The target, an efflux RND transporter permease subunit from Klebsiella (possibly a single domain of it): PNIAQTQVKLIPKAPGMTPEEVESRVITPIEQEMLGIPNQAILRSAAKYAIADITIDFTDGTDIYWARQQVAERLSGVMGDLP

The starting binder, a 126-residue nanobody: EVQLLESGGGLVQAGDSLRLSCAASGRTFSIYAMGWFRQAPGKEREFVAAIVLSDGKTYYADSVKGRFTISRDNAKNTVYLQMNSLKPEDTAIYYCAAMIFGVPKGYDSEKYYDYWGQGTQVTVSS

Modelled complex:
């Protein structure tokens, strides 16, 4: 069995957007909102055509349900700013 | 919030095939994965199959590998479960579920699925 690793992934869809548009209009606003979450260790992202791939790694021992709730709260706060 | 609606269930004979559909609506733009679970009377709900929507990777419970296929239609926000070579043991209510906040290794754990449909009955008679 694996060591407990707390990771949350978001895969927002952005139909019709180039990777540059995904980066500037989707990833950047979301990442800025996520920066304040306690216990995050790494925030990683990739822009692809019409889709963003965002990963938030938390410090070991972070409760996955708490982490998911933190991400959910921050995402809801940025929803109005997304295309 | 996401709403999930299953369809395609019914009564069939052993050896028959059925295709279940799950249509997602609402705030579907960030669904990480969709899956199927099933619950037979008197038993706990169990994992059947899942698909990760970003890359299309699929996962199956051992009991259905080779017989069931999960697939998707991104244009319609719909996921399908093709069930071939059905057995009486496959009789259950089949639930569609969606995972928004992805836990990649948690694809088979119902506790990480955020939204659930109401279920569709599949009955396989011998």
């Amino acid at each position: 069995p694996n060591i407990a690793q707390t990771q949350v992934k978001l895969i927002p869809k952005a139909p019709g957007m180039t990777p540059e548009e995904v980066e500037s209009r989707v990833i950047t606003p979301i990442e800025q909102e996520m920066l304040g979450i306690p216990n995050q260790a790494i925030l990683r992202s990739a822009a692809k055509y019409a889709i963003a791939d965002i990963t938030i790694d938390f410090t070991d021992g972070t409760d996955i349900y708490w982490a998911r709730q933190q991400v959910a709260e921050r995402l809801s706060g940025v929803m109005g700013d997304l295309p | 919030e996401v709403q999930l609606l299953e369809s395609g269930g019914g009564l069939v004979q052993a050896g028959d095939s059925l295709r279940l559909s799950c249509a997602a609506s609402g705030r579907t733009f960030s669904i990480y994965a969709m899956g199927w679970f099933r619950q037979a009377p008197g038993k706990e709900r169990e994992f059947v199959a899942a698909i990760v929507l970003s890359d299309g990777k699929t996962y199956y419970a051992d009991s259905v590998k080779g017989r069931f296929t999960i697939s998707r239609d991104n244009a319609k926000n719909t996921v399908y479960l093709q069930m071939n070579s059905l057995k009486p043991e496959d009789t259950a209510i089949y639930y569609c579920a969606a995972m928004i906040f992805g836990v990649p290794k948690g694809y088979d754990s119902e506790k990480y699925y955020d939204y659930w449909g109401q279920g569709t009955q599949v009955t396989v008679s011998s």

The site combined a strand and loop of the target, running from Gln7 to Lys13, with a helical surface bearing Ile64, Tyr65, Arg68, Val71, Ala72, Leu75 and Met79. The nanobody reached it through its three binding loops. Phe29 and Tyr32 in CDR1 and Ser54 in CDR2 met the strand and loop, while CDR3 spanned the strand and the helical surface, where its Asp114 formed a salt bridge with the target's Arg68. Numbering is sequential along each chain and follows no antibody scheme.

All structures and binding outcomes here were predicted from models, and none was measured. Each candidate was made from the best design so far and compared with it. Mutations always refer to the binder.

## Candidate 1: I31L/Y32P/M99S/K111R

In CDR1, Ile31 grazed the target's Ile11 and Lys13, and Tyr32 lay against Lys9 and Ile11. In CDR3, Met99 brushed Arg68 and Lys111 rested on Tyr65. With these mutations in the binder, predicted affinity fell. The complex could not be modelled reliably. Proline may have distorted CDR1 while removing a useful ring, but no single change could be blamed.

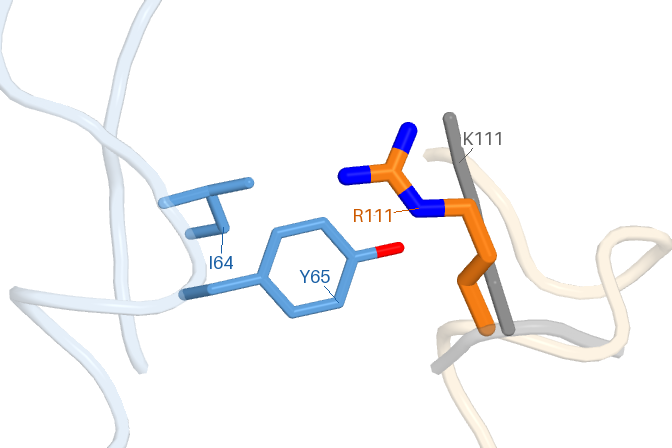
K111R near the target's Ile64 and Tyr65, with the variant laid onto the earlier design's pose; in close-ups the old side chain is gray, the new one orange and the target's residues blue. Here and below, any dashes link polar atoms that lie close in one sampled model; the text follows the consensus of the predictions, so the two can differ.

## Candidate 2: S30H/G102N

Ser30 in CDR1 made slight contact with the target's Ile11 and Pro12, and Gly102 in CDR3 formed a backbone-to-backbone hydrogen bond with Lys9. The variant was predicted to bind less strongly, and its placement was uncertain. Glycine allows close approach and unusual backbone angles, so asparagine may have hindered that bond, although His30 could also have contributed.

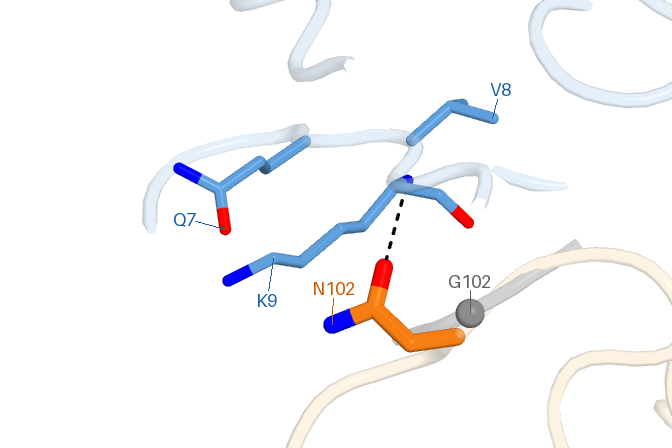
G102N beside the target's Gln7, Val8 and Lys9.

## Candidate 3: Y32R

This mutation replaced only the CDR1 tyrosine lying against the target's Lys9 and Ile11. The variant was expected to bind less tightly than the best design so far. No dependable binding geometry emerged. A flat ring can cover both isoleucine and the hydrocarbon stem of lysine, whereas arginine probably fitted less well and brought positive charge close to Lys9.

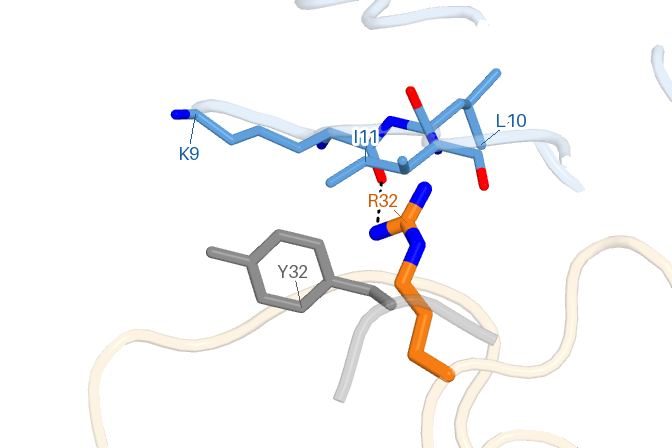
Y32R beside the target's Lys9, Leu10 and Ile11.

## Candidate 4: Y32R/Y112I

Y32R returned with a change at Tyr112 in CDR3, which sat against the target's Ile64 and Tyr65 and hydrogen-bonded to Arg68 through its backbone. Relative to the best design so far, the pair made a poorer predicted binder, again without a trustworthy pose. Since Y32R had been unfavorable alone, this said little about isoleucine at 112.

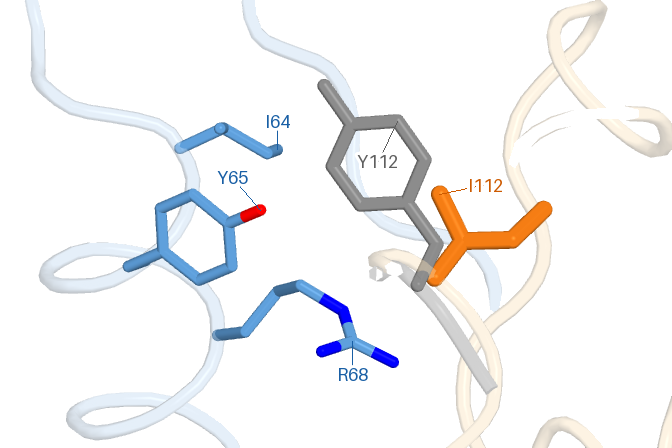
Y112I near the target's Ile64, Tyr65 and Arg68, with the variant laid onto the earlier design's pose.

## Candidate 5: F29S/F101N/V103I/P104G

Phe29 covered the target's Pro12 and Met79, and its backbone bonded to that of Lys13. In CDR3, Phe101 contacted Leu10, Arg68, Val71 and Ala72, with a backbone hydrogen bond to Arg68, while Val103 met Ile64 and Pro104 met Lys9. Predicted affinity was reduced, and the binder had no well-defined position. Trading both rings for small polar groups probably sacrificed hydrophobic burial, and glycine may have loosened the loop.

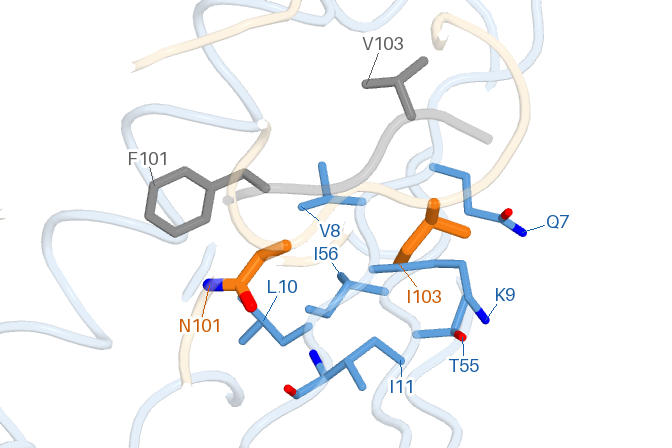
F101N and V103I with the target's Gln7 to Ile11, Thr55 and Ile56, the variant laid onto the earlier design's pose.

## Candidate 6: R27W/F101H

Arg27 in CDR1 had no lasting contact with the target, whereas Phe101 occupied the largely nonpolar patch around Leu10, Val71 and Ala72. Putting in both mutations lowered predicted affinity and left the pose unresolved. Histidine kept a ring but added polar nitrogens, which may have suited that patch poorly. The effect of Trp27 could not be separated.

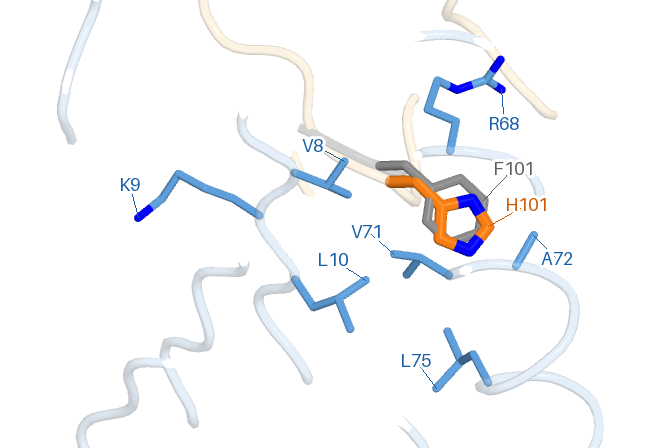
F101H among the target's Val8, Lys9, Leu10, Arg68, Val71, Ala72 and Leu75.

## Candidate 7: K105D/K111E

Both CDR3 lysines became acidic. Lys105 had skimmed the target's Asn2, and Lys111 had leaned on Tyr65. The variant was predicted to bind far more strongly and became the best design so far.

Asp105 only grazed Pro1, and Glu111 still leaned on Tyr65, so direct contacts did not explain the gain. Longer-range electrostatics offered a plausible reason: the site carried Lys9, Lys13 and Arg68, and a less positive loop should be repelled less. Both mutations were carried forward, their separate contributions unknown.

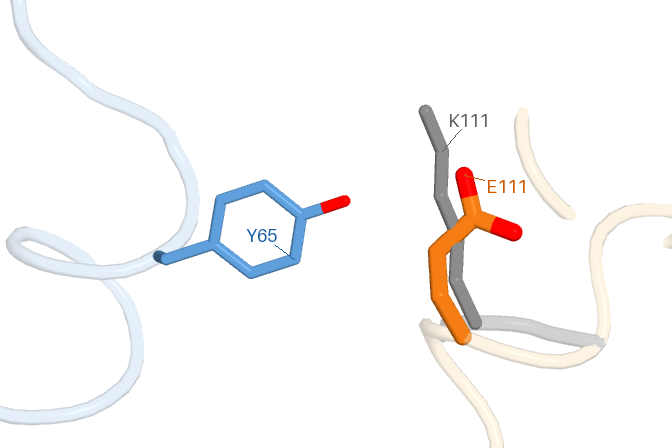
K111E beside the target's Tyr65.

## Candidate 8: Y112F

Tyr112, now nestled against the target's Ile64, Tyr65 and Arg68, lost only its hydroxyl. The variant was expected to bind more tightly than the best design so far, and it took that place.

Phe112 kept the same partners and the hydrogen bond to Arg68, which came from the backbone. Next door, Glu111 gained a hydrogen bond to Tyr65. The ring apparently supplied the useful packing, and removing the hydroxyl may have eased its burial or let the loop settle.

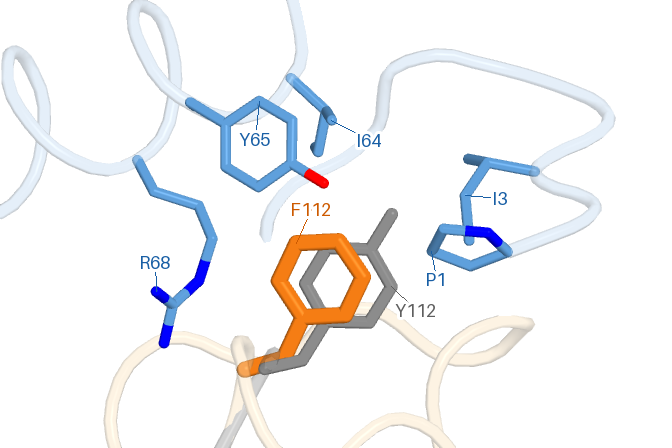
Y112F with the target's Pro1, Ile3, Ile64, Tyr65 and Arg68.

## Candidate 9: I31V/F112A

Ile31 lightly touched the target's Ile11, while Phe112 lay against Ile64, Tyr65 and Arg68. Shrinking both made a far poorer predicted binder, with no reliable model of the complex. Losing the whole ring at 112 seemed a likelier cause than trimming a marginal contact at 31, though neither was tested alone.

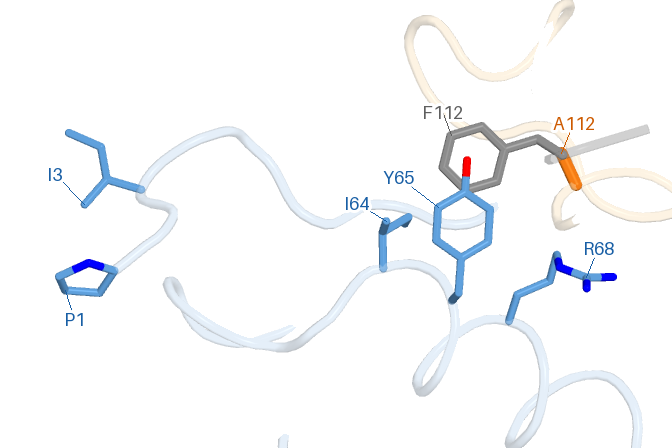
F112A with the target's Pro1, Ile3, Ile64, Tyr65 and Arg68.

## Candidate 10: T28Y/S109N

Thr28 in CDR1 just reached the target's Lys13, and Ser109 in CDR3 had no persistent partner. Predicted affinity after these mutations was reduced. Yet Tyr28 both lay along Lys13 and hydrogen-bonded to it, and Asn109 brushed Tyr65. These contacts did not account for the loss. An exposed hydrogen bond often gains little, since both partners must give up water to form it.

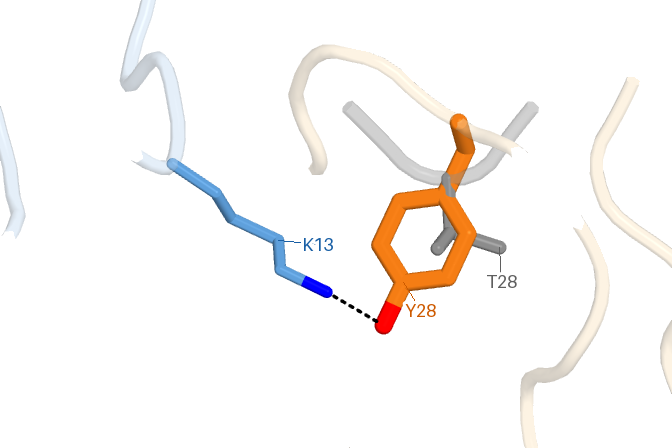
T28Y beside the target's Lys13.

## Candidate 11: F29Y/V103Y/P104Q/D105K

Phe29 sat among the target's Pro12, Met79 and Leu82. Val103 met Ile64 and Arg68, Pro104 met Lys9, and Asp105 grazed Ile3. With all four replaced, predicted affinity fell steeply and no convincing pose remained. Possible causes included a hydroxyl in the nonpolar patch at 29, crowding at 103, loss of proline's rigidity and the return of positive charge at 105.

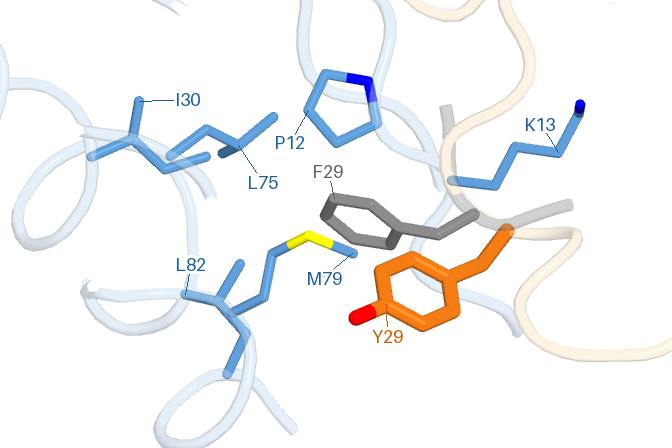
F29Y among the target's Pro12, Lys13, Ile30, Leu75, Met79 and Leu82.

## Candidate 12: L53W

Leu53 in CDR2 made no consistent contact with the target. The tryptophan variant was predicted to bind about as strongly, and it was not carried forward. Its ring did reach the target's Lys13, but covering a flexible, probably exposed lysine seemed to add little.

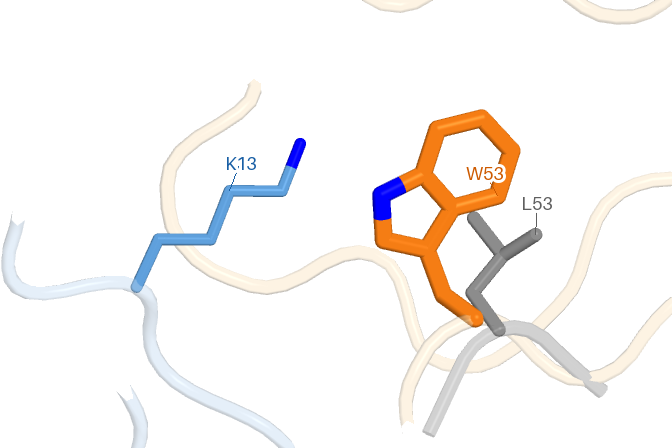
L53W beside the target's Lys13.

## Candidate 13: R27Q

Arg27 in CDR1 now made glancing contact with the target's Met79. The glutamine variant was expected to bind less tightly than the best design so far. Gln27 touched Met79 just as lightly, so the contacts gave no explanation. The result did caution against assuming that removing positive charge would help everywhere.

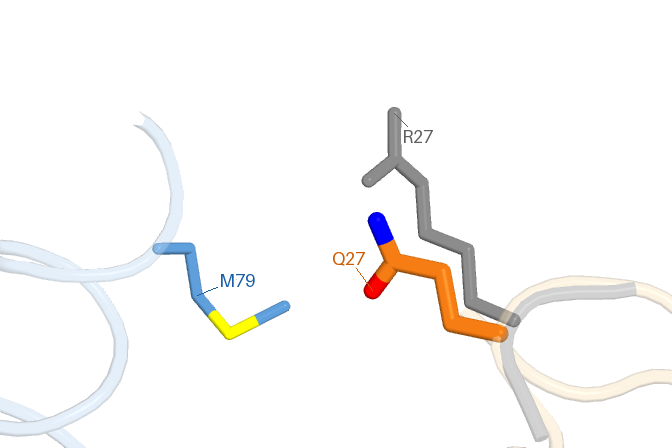
R27Q beside the target's Met79.

## Candidate 14: F101S

Phe101 filled the space bounded by the target's Leu10, Arg68, Val71, Ala72 and Leu75. Serine there made a far poorer predicted binder. Ser101 retained the backbone hydrogen bond and side-chain contact region at Arg68 but lost all the nonpolar partners. This single mutation was strong evidence that hydrophobic filling mattered here and that the backbone bond could not substitute for it.

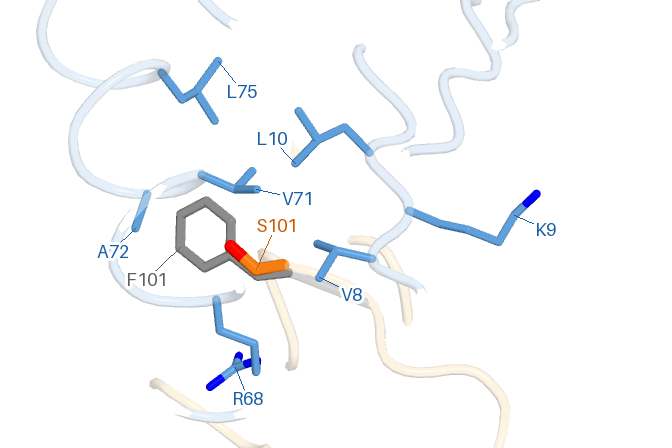
F101S among the target's Val8, Lys9, Leu10, Arg68, Val71, Ala72 and Leu75.

## Candidate 15: F29K/F101L

Both phenylalanines changed, Phe29 on the target's Pro12, Met79 and Leu82, and Phe101 in the pocket between Leu10 and Leu75. Predicted affinity was sharply reduced.

Lys29 kept its backbone bond to Lys13 but left the nonpolar patch for Lys13 and Pro15, and the binder's Asn77 lost a hydrogen bond to Lys13. Leu101 gained Val8 but lost Leu75, while Pro104 shifted from Lys9 to Gln7. The charged side chain at 29 probably could not replace the buried ring.

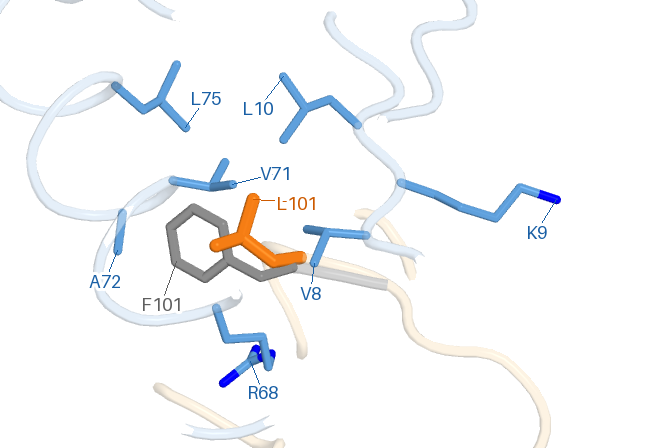
F101L among the target's Val8, Lys9, Leu10, Arg68, Val71, Ala72 and Leu75.

## Candidate 16: T28W/F29W/P104Y/F112L

Thr28 skimmed the target's Lys13, Phe29 covered Pro12, Met79 and Leu82, Pro104 met Lys9, and Phe112 contacted Ile64, Tyr65 and Arg68. With these mutations in place, predicted affinity dropped greatly.

Trp28 took over the patch held by residue 29, along with its backbone bond to Lys13, leaving Trp29 on Leu75 and Met79. Tyr104 moved to Ala4, Gln5 and Gln7. Leu112 lost Tyr65, and Glu111 lost its hydrogen bond there. The rearrangement of both loops probably outweighed the new contacts, without implicating any one mutation.

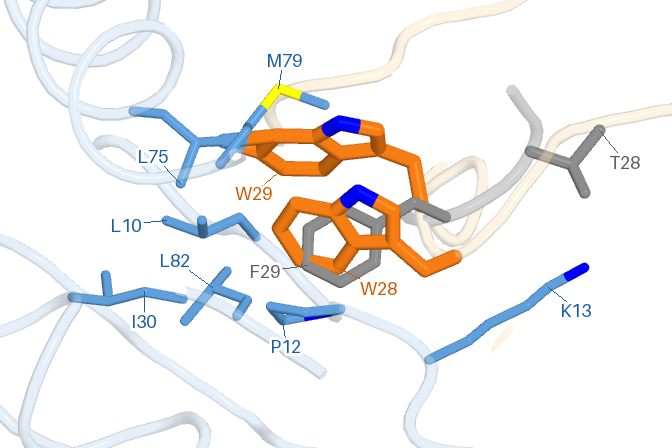
F29W and T28W with the target's Leu10, Pro12, Lys13, Ile30, Leu75, Met79 and Leu82.

## Candidate 17: F101D/V103F/P104G/D105I

This candidate rewrote the CDR3 stretch in which Phe101 filled the target's pocket, Val103 met Ile64 and Arg68, Pro104 met Lys9 and Asp105 brushed Ile3. It was predicted to bind far less strongly and could not be placed with confidence. Burying aspartate among nonpolar residues would be costly even near Arg68, and the other changes may have reshaped the loop.

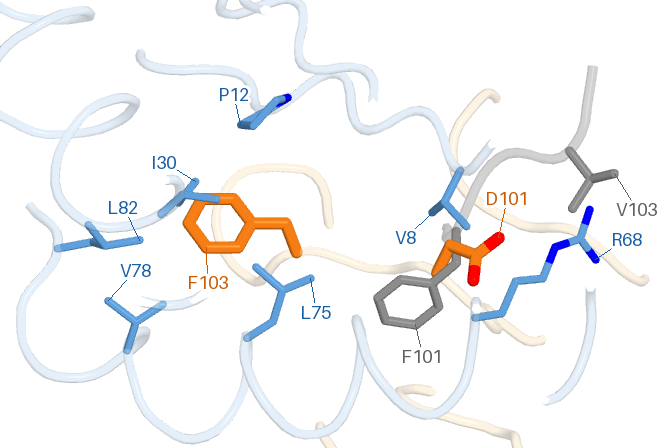
F101D and V103F with the target's Val8, Pro12, Ile30, Arg68, Leu75, Val78 and Leu82.

## Candidate 18: F101L

Here leucine alone replaced the ring that contacted the target's Leu10, Arg68, Val71, Ala72 and Leu75. The variant was expected to bind less tightly than the best design so far.

As before, Leu101 reached Val8 but not Leu75, and Pro104 traded Lys9 for Gln7. Leucine cost less than serine, consistent with a hydrophobic side chain that fitted imperfectly. The loss was also smaller than with F29K/F101L, which pointed to a separate penalty from Lys29.

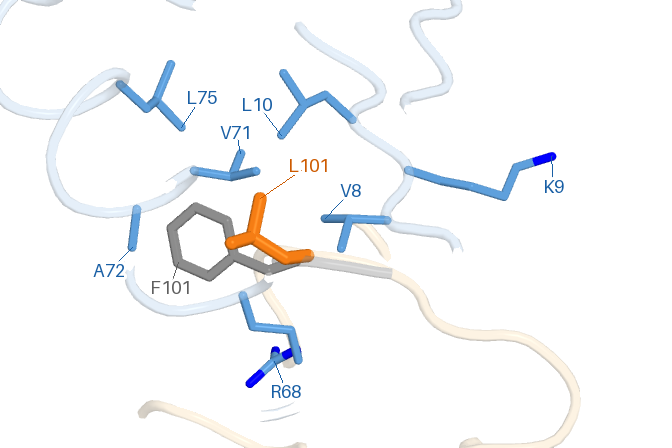
F101L on its own among the target's Val8, Lys9, Leu10, Arg68, Val71, Ala72 and Leu75.

## Candidate 19: F29W/L53W/S54P/F101I

Phe29 covered the target's Pro12, Met79 and Leu82, Leu53 had no regular partner, Ser54 touched Ile11, and Phe101 filled its pocket. Relative to the best design so far, the combination made a better predicted binder and was kept.

Trp29 held the same patch and the backbone bond to Lys13. Trp53 lay on Lys13 and Pro54 on Ile11. Ile101 retained Arg68, Val71 and Ala72 but gave up Leu10 and Leu75, while Pro104 added Gln7. A larger ring at 29 or a stiffer CDR2 may have helped. L53W had been neutral alone and the others were never isolated, so the gain belonged to the set.

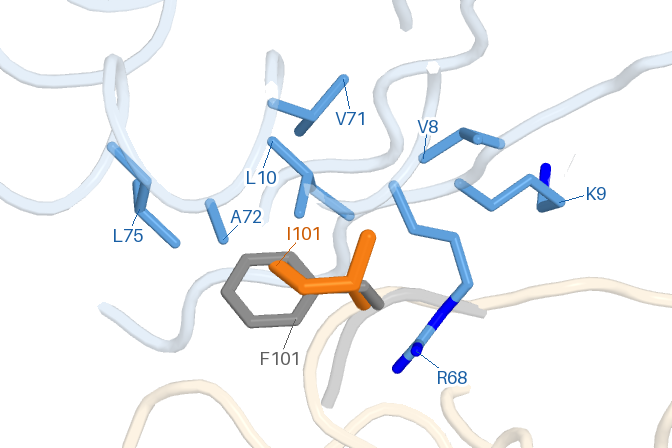
F101I among the target's Val8, Lys9, Leu10, Arg68, Val71, Ala72 and Leu75.

## The final design and the target's preferences

Candidate 19 was the best overall, carrying F29W/L53W/S54P/F101I/K105D/K111E/Y112F. It was predicted to bind far better than the starting nanobody, with a confidently modelled interface.

Its sequence: EVQLLESGGGLVQAGDSLRLSCAASGRTWSIYAMGWFRQAPGKEREFVAAIVWPDGKTYYADSVKGRFTISRDNAKNTVYLQMNSLKPEDTAIYYCAAMIIGVPDGYDSEEFYDYWGQGTQVTVSS

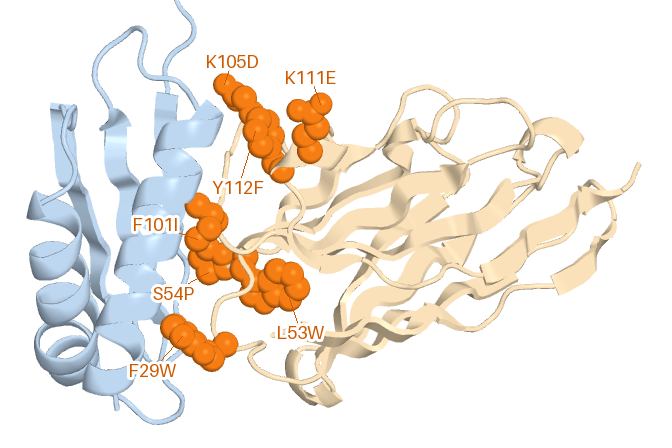
The final complex, with the target pale blue, the binder pale orange and side chains that differ from the start as orange spheres.

The predictions favored hydrophobic side chains at the binder's main anchors. Position 29 suited phenylalanine or tryptophan over the target's Pro12, Met79 and Leu82. Position 101 needed nonpolar bulk against Val71 and Ala72, with shape mattering too: phenylalanine beat leucine, and isoleucine served within the final combination. Position 112 favored phenylalanine against Ile64, Tyr65 and Arg68, and position 32 preferred tyrosine to arginine over Lys9 and Ile11.

Around these anchors, the favored designs paired acidic residues at 105 and 111 and retained Arg27, Gly102, Val103 and Pro104. They also preserved the backbone hydrogen bonds from 29 to Lys13, from 102 to Lys9, and from 101 and 112 to Arg68, along with the Asp114 salt bridge to Arg68, although Asp114 itself was never varied.

The predictions argued against small or polar residues at 101, lysine at 29 and arginine at 32. With less certainty, because the changes came in groups, they also disfavored shrinking 112, adding bulk at 28 and rewriting the stretch from 102 to 104. Extra contact with the target's Lys13 did not by itself improve predicted binding.